# Designing a minibinder for an FF domain-containing protein

The target is an FF domain-containing protein from Rhabditomorpha.

Target sequence: MLDKTRKESLYDDHIKSLERKRRDAFFHVLDNHEKITPMMRWRDAKRIIQDEEETFMKVASNSERKVEKDFRDWQERRHDQLTDEFKEMLSETKIITHKSKKLMEEGEQHMKDILAVLENDKRWVRMTAMSPSERDRMLEDHIDILNRKGTPPPPTQQERERRKL

Starting binder: MREGAARGRRLLRLFLFAARRELELGVKTPDAVEAEYRRRFGRPPRDAAPEDLAELEARWRRLIARFRRRAA

Co-folded model of the target and the binder:
């Protein structure tokens, strides 16, 4: 036997579950869309969605304000996801070593070899679609980090004094 | 400054090689790659030396002209 307050709470939980399922379906559509990226303004994404009847039917809602909020939440989640996958890809790419920074300064061949490995990885392609400038910055940051890990630490003050002797 | 200039040069070369591959694979049009170039290098990176930017521009113009002739 449920009192009135408990019945209202169960109904509210059911409504929230339906809204979550609709939001998840919307995110699934966005994740797999060829033209929509997390860097895109809502106005531009909305135009694409409205021009595509099948996509629009999957995400239609009584409130554009709610759809826009869900889009902004998707943008943040998707950006983090793509960034994390990209970092994982870089950590798995064995041709990139602590020597890569110097090799790339000495010529262009090492850069070409790295790109030949990465260009077919879906994580590289997805980051490229989102932001080529962030893709390139993250690759260069990774190379710099590896170079620092392979460089011997500076000598301590005590060690510096011994070397001079 | 030497370290920043070397990083800037690597970033410029990376853009050029990646753009070339995208054009060769047909996954982007010359107009799309030109738009990305303008968006990214309309305000050049602070750590890019002027001579490296000039080299990028020259190689870029040759690349784009080549693929625009093929698209026509």
């Amino acid at each position: 036997m449920l009192d009135k307050t408990r019945k209202e709470s169960l109904y509210d939980d059911h409504i929230k579950s339906l809204e979550r399922k609709r939001r998840d379906a919307f995110f699934h559509v966005l994740d797999n869309h060829e033209k929509i990226t997390p860097m895109m303004r809502w106005r531009d994404a909305k135009r694409i969605i409205q021009d595509e009847e099948e996509t629009f039917m999957k995400v239609a809602s009584n409130s554009e304000r709610k759809v826009e909020k869900d889009f902004r939440d998707w943008q943040e989640r998707r950006h983090d996801q793509l960034t994390d996958e990209f970092k994982e890809m870089l950590s798995e790419t064995k041709i990139i070593t602590h020597k890569s920074k110097k090799l790339m300064e000495e010529g262009e061949q090492h850069m070409k070899d790295i790109l030949a490995v990465l260009e077919n990885d879906k994580r590289w392609v997805r980051m490229t679609a989102m932001s080529p400038s962030e893709r390139d910055r993250m690759l260069e940051d990774h190379i710099d980090i590896l170079n620092r890990k392979g460089t011997p630490p500076p000598p301590t003050q005590q060690e510096r004094e011994r070397r001079k002797l | 400054m030497r370290e920043g200039a070397a990083r800037g040069r690597r970033l410029l070369r990376l853009f050029l090689f990646a753009a070339r591959r995208e054009l060769e694979l047909g996954v982007k049009t010359p107009d799309a790659v030109e738009a990305e170039y303008r968006r990214r290098f309309g305000r050049p990176p602070r750590d890019a030396a002027p001579e490296d930017l000039a080299e990028l521009e020259a190689r870029w113009r040759r690349l784009i002209a080549r693929f625009r002739r093929r698209a026509a």

All structures and outcomes here are computer predictions, and none has been confirmed by experiment.

## Helix 1 and its surroundings

Q: Does L14→F/F17→V/E36→G reduce the binder's predicted hold on the target?

A: Yes, sharply. In the starting design, L14 on helix 1 rests against target M111, D136 and L139, and F17 lies against target E108, M111 and K112. E36 on helix 2 touches target P132. The variant has no reliable bound arrangement. Reshaping the hydrophobic pair may spoil the fit, and glycine may loosen helix 2, but these effects cannot be separated.

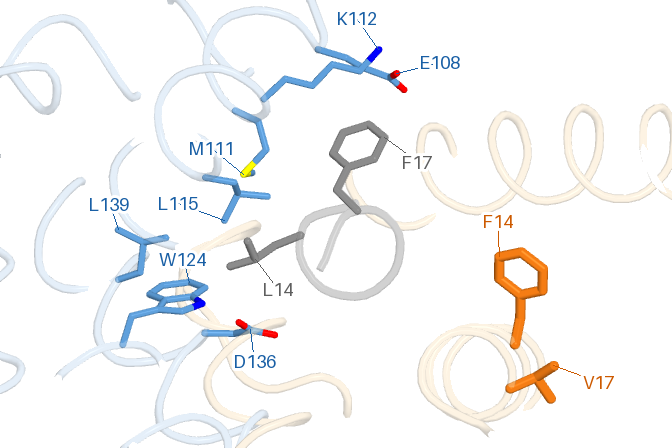
F17→V and L14→F overlaid on the earlier pose near target M111, K112 and L139, with old side chains gray, new ones orange and target residues blue. Only one of the repeated predictions is pictured each time, with dashes for its possible hydrogen bonds; the text follows the consensus of the predictions, so the two can differ.

Q: If R10→K/E22→D were the only difference from the working design, would predicted binding stay the same?

A: No, it falls steeply. On helix 1, R10 forms salt bridges with target E105, E140 and D144, while E22 pairs with target R135. Both changes preserve charge, yet the binder no longer docks convincingly. Reach and geometry may matter, since aspartate is shorter than glutamate and lysine lacks arginine's broad hydrogen-bonding tip.

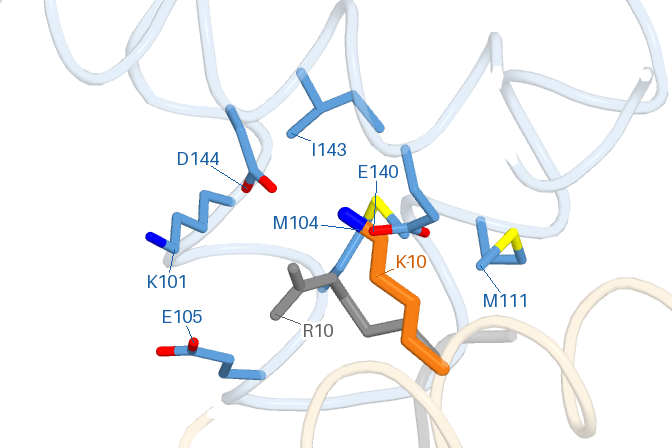
R10→K overlaid on the earlier pose near target E105, E140 and D144.

Q: With L11→R/R40→M, would you predict a stronger or weaker binder?

A: Much weaker. L11 on helix 1 lies against target D136 and E140. R40 on helix 2 touches target S133 and forms a salt bridge with D136. Arginine at position 11 might seem to suit those acidic neighbors, but no dependable pose emerges, and neither change can be singled out.

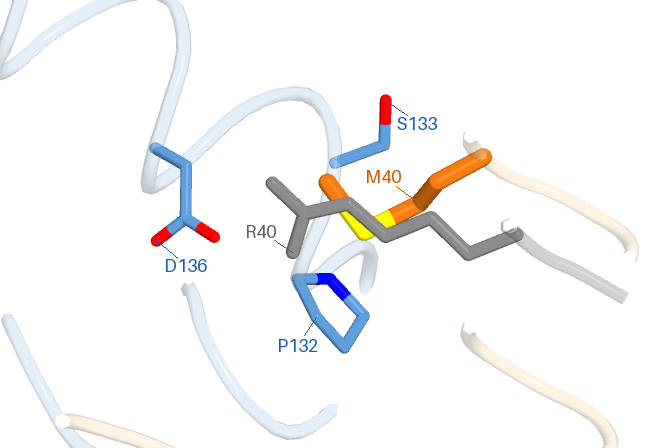
R40→M beside target P132, S133 and D136.

Q: Does R21→A loosen the predicted grip?

A: Yes, greatly. R21 on helix 1 forms a salt bridge with target E119. Alanine has neither the charge nor the length to do so, and the binder's placement becomes uncertain. Because this change comes alone, it suggests that the pairing is an important anchor.

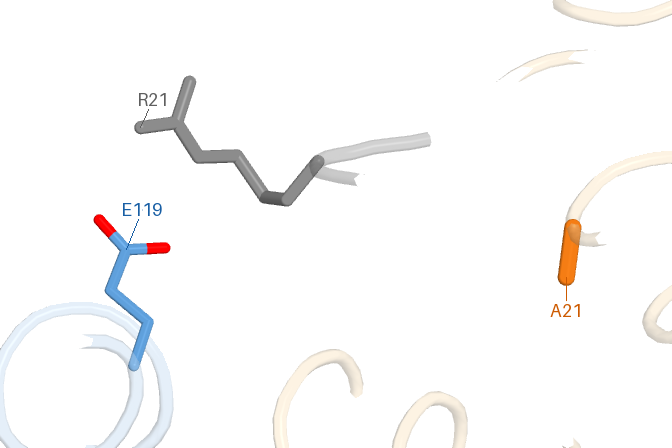
R21→A overlaid on the earlier pose opposite target E119.

Q: Would predicted binding stay the same after E3→Y/R10→K/E22→K?

A: No, it drops heavily. Near the start of helix 1, E3 pairs with target K101 but also sits close to the like-charged D144. Tyrosine removes that charge, R10 again becomes lysine, and K22 would place a positive charge opposite target R135. Repulsion is plausible, though there is no trustworthy pose in which to check it.

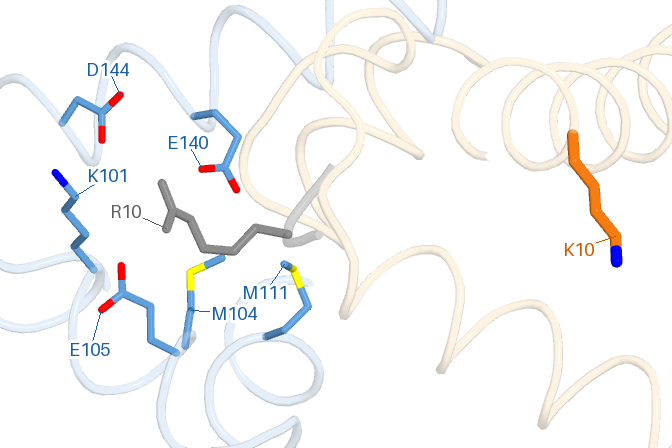
R10→K overlaid on the earlier pose near target K101, E105, E140 and D144.

## The patch around target M111

Q: Does L14→H/F17→M make for a stronger or weaker predicted binder?

A: Far weaker, with no clear docking position. Both original side chains cover target M111. Methionine keeps position 17 hydrophobic, but histidine brings a polar ring to where L14 meets target L139. That could be a poor match, although the variant does not test it alone.

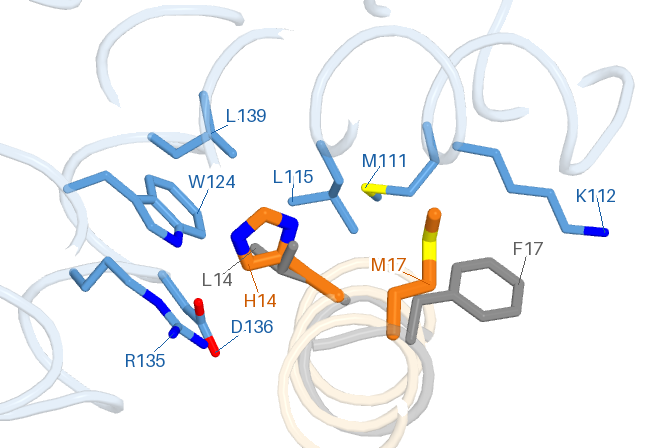
F17→M and L14→H overlaid on the earlier pose near target M111, L115 and L139.

Q: Is the predicted hold reduced by L11→Y/L14→N/F17→R?

A: Yes, severely, and the complex is no longer well defined. These residues form a hydrophobic stripe along helix 1, facing target D136, L139 and M111. Making the stripe polar probably deprives the target's nonpolar patch of a suitable partner.

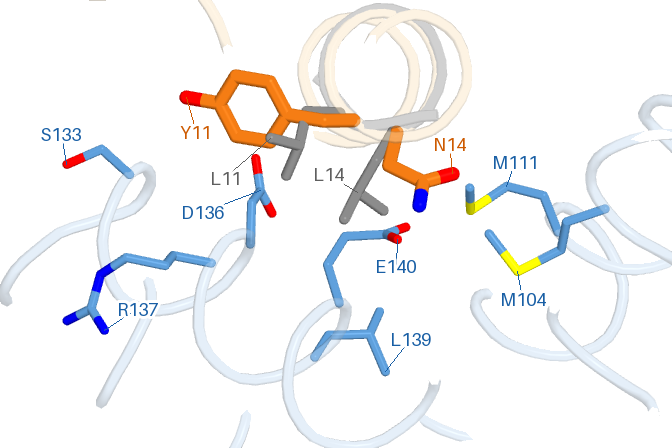
L14→N and L11→Y overlaid on the earlier pose near target M111, D136, L139 and E140.

Q: If R7→M/L11→K/R13→Y were made, would predicted binding be unchanged?

A: No, it declines steeply. On helix 1, R7 forms salt bridges with target D141 and D144, while R13 only grazes target M104, G107 and E108. The variant removes both arginines and puts a charge in place of L11. It yields no credible pose, so the cause stays open, and the starting sequence remains the working design.

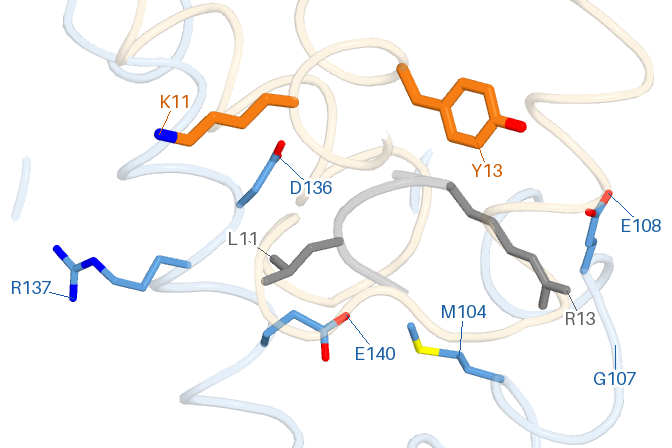
R13→Y and L11→K overlaid on the earlier pose near target M104, E108, D136 and E140.

## The edges of the interface

Q: With R40→Q, would you predict a stronger or weaker binder?

A: Much stronger. Glutamine keeps the contact between helix 2 and target S133 but gives up the contact and salt bridge with D136. Elsewhere, binder R13 settles against target M111, and R10 loses its salt bridge with target D144. These contacts do not readily explain the gain. A shorter, neutral, polar side chain may simply fit this edge better. Q40 joins the working design.

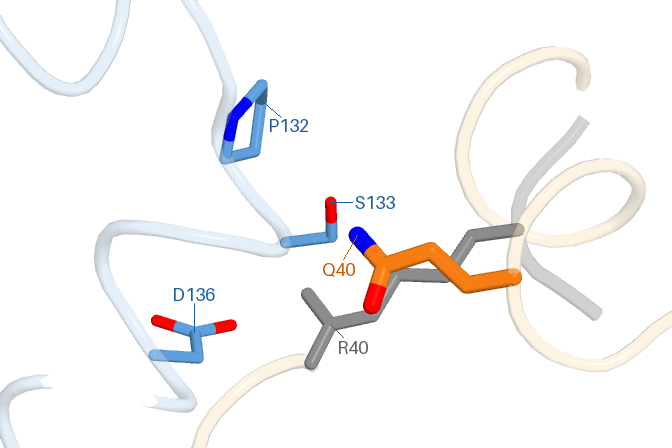
R40→Q beside target P132, S133 and D136.

Q: Does R7→Y/L25→R/V27→L weaken the predicted hold?

A: No, the hold becomes firmer. R7's salt bridge with target D141 gives way to a hydrogen bond from Y7, which also lies against target E140 and hydrogen-bonds to the backbone of R137. At the other end of helix 1, L25 only brushes target E119, whereas R25 forms a salt bridge with it and a hydrogen bond to its backbone. Binder R10 regains target D144. Position 27, in a loop, has no lasting target contact before or after.

Better anchoring at the ends of the helix is a plausible explanation, though the credit cannot be divided. All three changes carry forward.

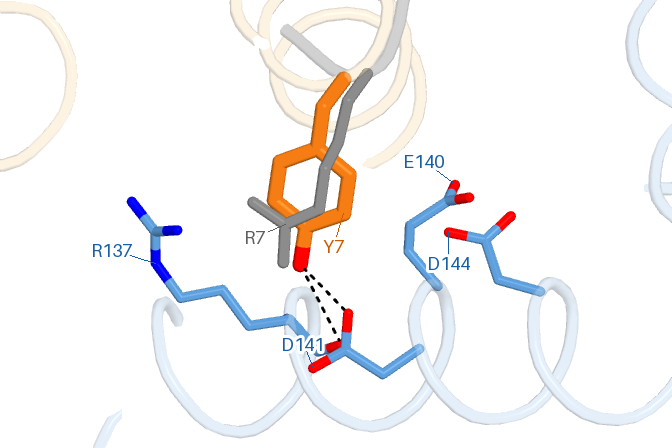
R7→Y beside target R137, E140, D141 and D144.

## The central stripe of helix 1

Q: Would predicted binding hold steady with Y7→E/L11→Q/F17→W?

A: No, it plunges, leaving no settled pose. Glutamate would face acidic target E140 and D141 in place of tyrosine. Glutamine makes the contact with target D136, R137 and E140 more polar, and tryptophan adds bulk over target M111. Repulsion, poorer packing or crowding could each contribute.

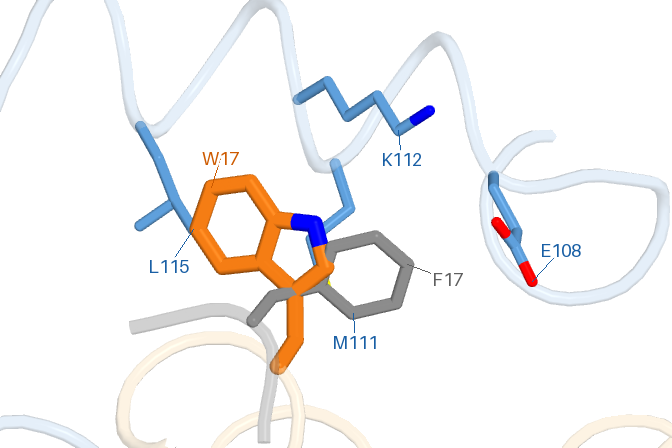
F17→W overlaid on the earlier pose near target E108, M111, K112 and L115.

Q: Is the binder predicted to be stronger or weaker after F17→L/F67→A?

A: Stronger. L17 meets target E108, M111 and K112 just as phenylalanine does, so an aromatic ring appears unnecessary. Position 67, on helix 3, stays clear of the target. Binder R13 trades hydrogen bonds to the backbone of target M104 and G107 for a salt bridge with E108. Binder L11 loses contact with target E140, and K28 moves near the like-charged target R135.

Leucine may fit more comfortably, but an indirect effect of A67 is also possible. The working design takes both changes.

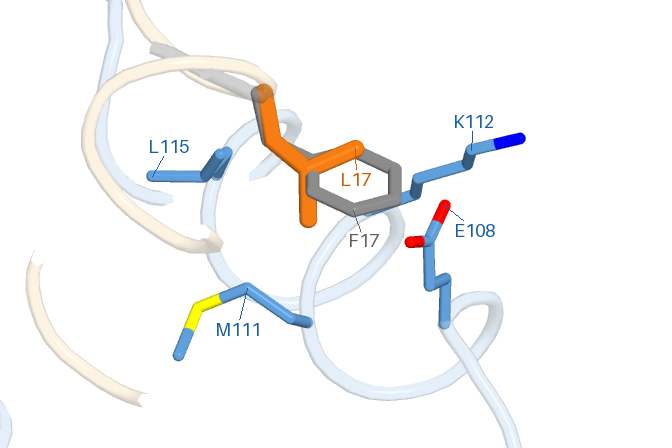
F17→L beside target E108, M111, K112 and L115.

## Around target E119 and P132

Q: Does R25→L reduce the predicted hold?

A: Yes, greatly. In the working design, R25 forms a salt bridge with target E119 and a hydrogen bond with N120. Leucine can make neither. The binder shifts, and L25 ends up against the target's own K21 and R22. Binder R13 loses its salt bridge with target E108, while R10 loses a backbone hydrogen bond to target E140 and L14 no longer touches that residue. This lone reversal suggests that R25 helps hold the whole helix in register.

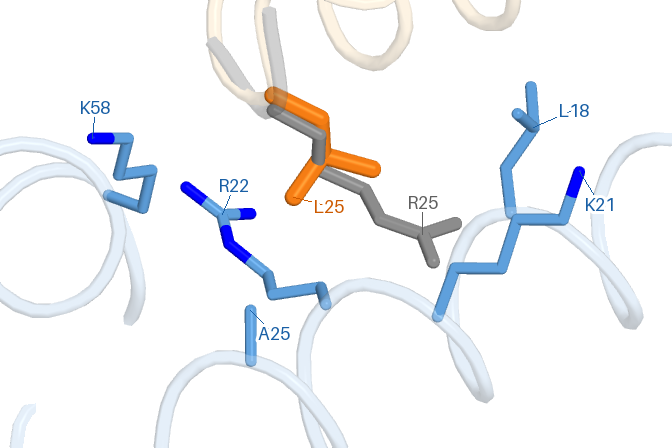
R25→L, with the old binder overlaid on the new pose, near target L18, K21 and R22.

Q: If L11→M/R13→F/R25→K were the only difference, would predicted binding remain the same?

A: No, it decreases greatly, and the docking becomes unreliable. Methionine replaces the leucine beside target D136 and R137, and phenylalanine cannot keep R13's salt bridge with target E108. Lysine retains the charge at position 25 but may not reproduce arginine's bonds to target E119 and N120. Their separate effects are unknown.

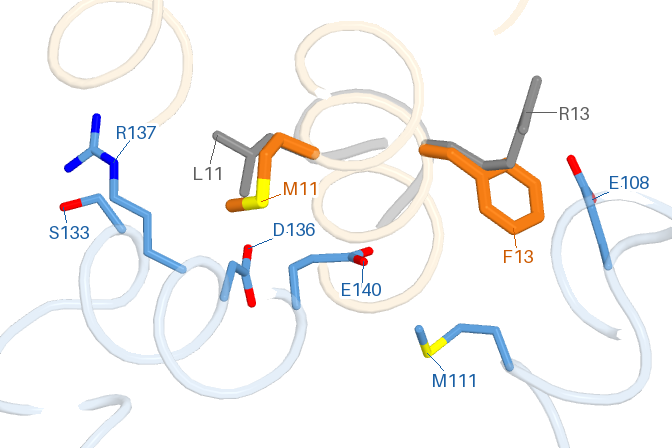
L11→M and R13→F overlaid on the earlier pose near target E108, D136 and R137.

Q: With E36→Q, would you predict a stronger or weaker binder?

A: Much weaker. Like glutamate, Q36 touches target P132. Elsewhere, binder R13 loses its salt bridge with target E108, L11 regains contact with E140, and K28 moves away from R135. These small shifts do not clearly account for so large a drop. The negative charge may matter indirectly, perhaps by stabilizing this arginine-rich binder.

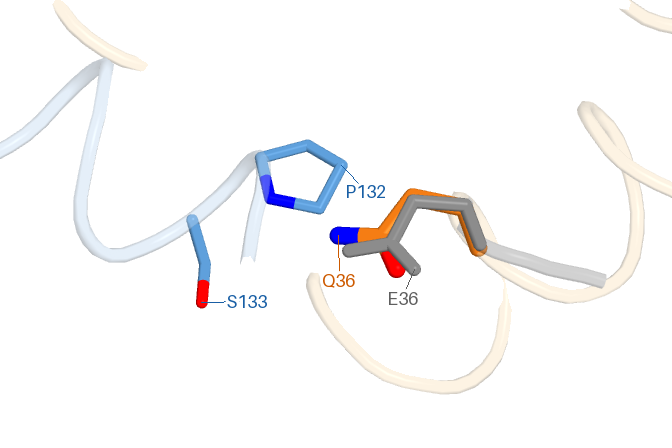
E36→Q beside target P132 and S133.

Q: Does R13→K/A18→L/E36→N lessen the predicted hold?

A: Yes, substantially, with no convincing complex. Lysine alters the pairing with target E108. On helix 1, A18 only skims target L115 and R135, and leucine may be too large there. Asparagine again removes the charge beside target P132, which could be costly by itself.

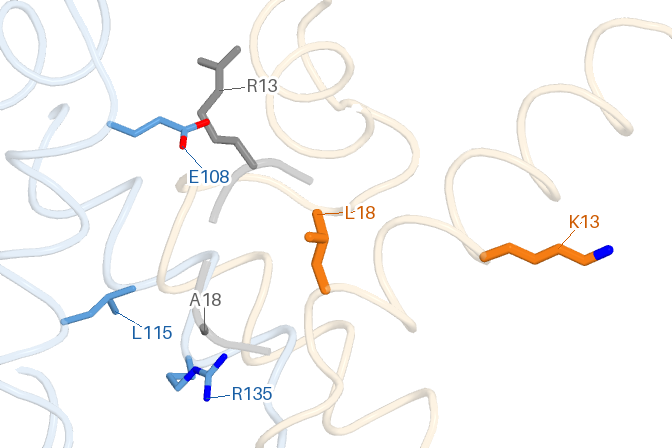
R13→K and A18→L overlaid on the earlier pose near target E108, L115 and R135.

## The whole interface

The best design carries R7→Y/F17→L/L25→R/V27→L/R40→Q/F67→A. It is predicted to bind far better than the start, with a confidently modelled interface.

Final binder: MREGAAYGRRLLRLFLLAARRELERGLKTPDAVEAEYRRQFGRPPRDAAPEDLAELEARWRRLIARARRRAA

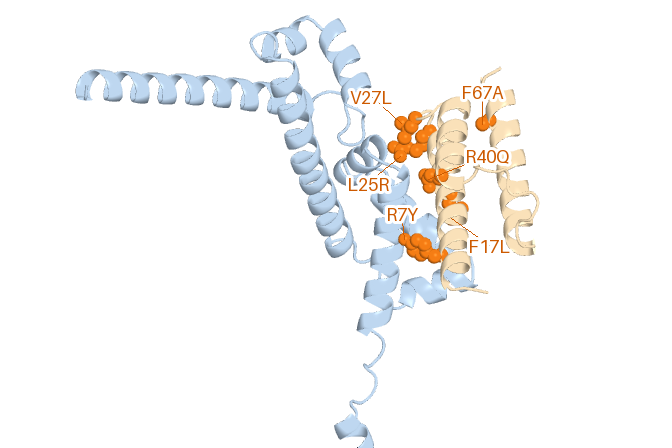
The final complex, with the target pale blue, the binder pale orange and side chains that differ from the start as orange spheres.

The predictions favor a helix with a compact hydrophobic stripe. Binder L14 and L17 cover the patch around target M111, L115 and L139, with L11 against target D136 and R137. Variants that make this stripe polar or bulkier fare poorly, though always with several changes at once.

Around the stripe, the predictions favor long, charged side chains. The clearest evidence is for binder R21 and R25 opposite target E119, where losing either is costly. The best design also pairs binder R10 with target E140 and D144, R13 and R59 with target E108, and E22 with target R135. Binder Y7 adds packing and hydrogen bonds near target D141.

On helix 2, the predictions favor glutamate at position 36 and neutral glutamine over arginine at position 40, so not every salt bridge is worth keeping. They argue against neutralizing E36, putting nonpolar side chains opposite target E119, or assuming that a replacement of the same charge will serve equally well.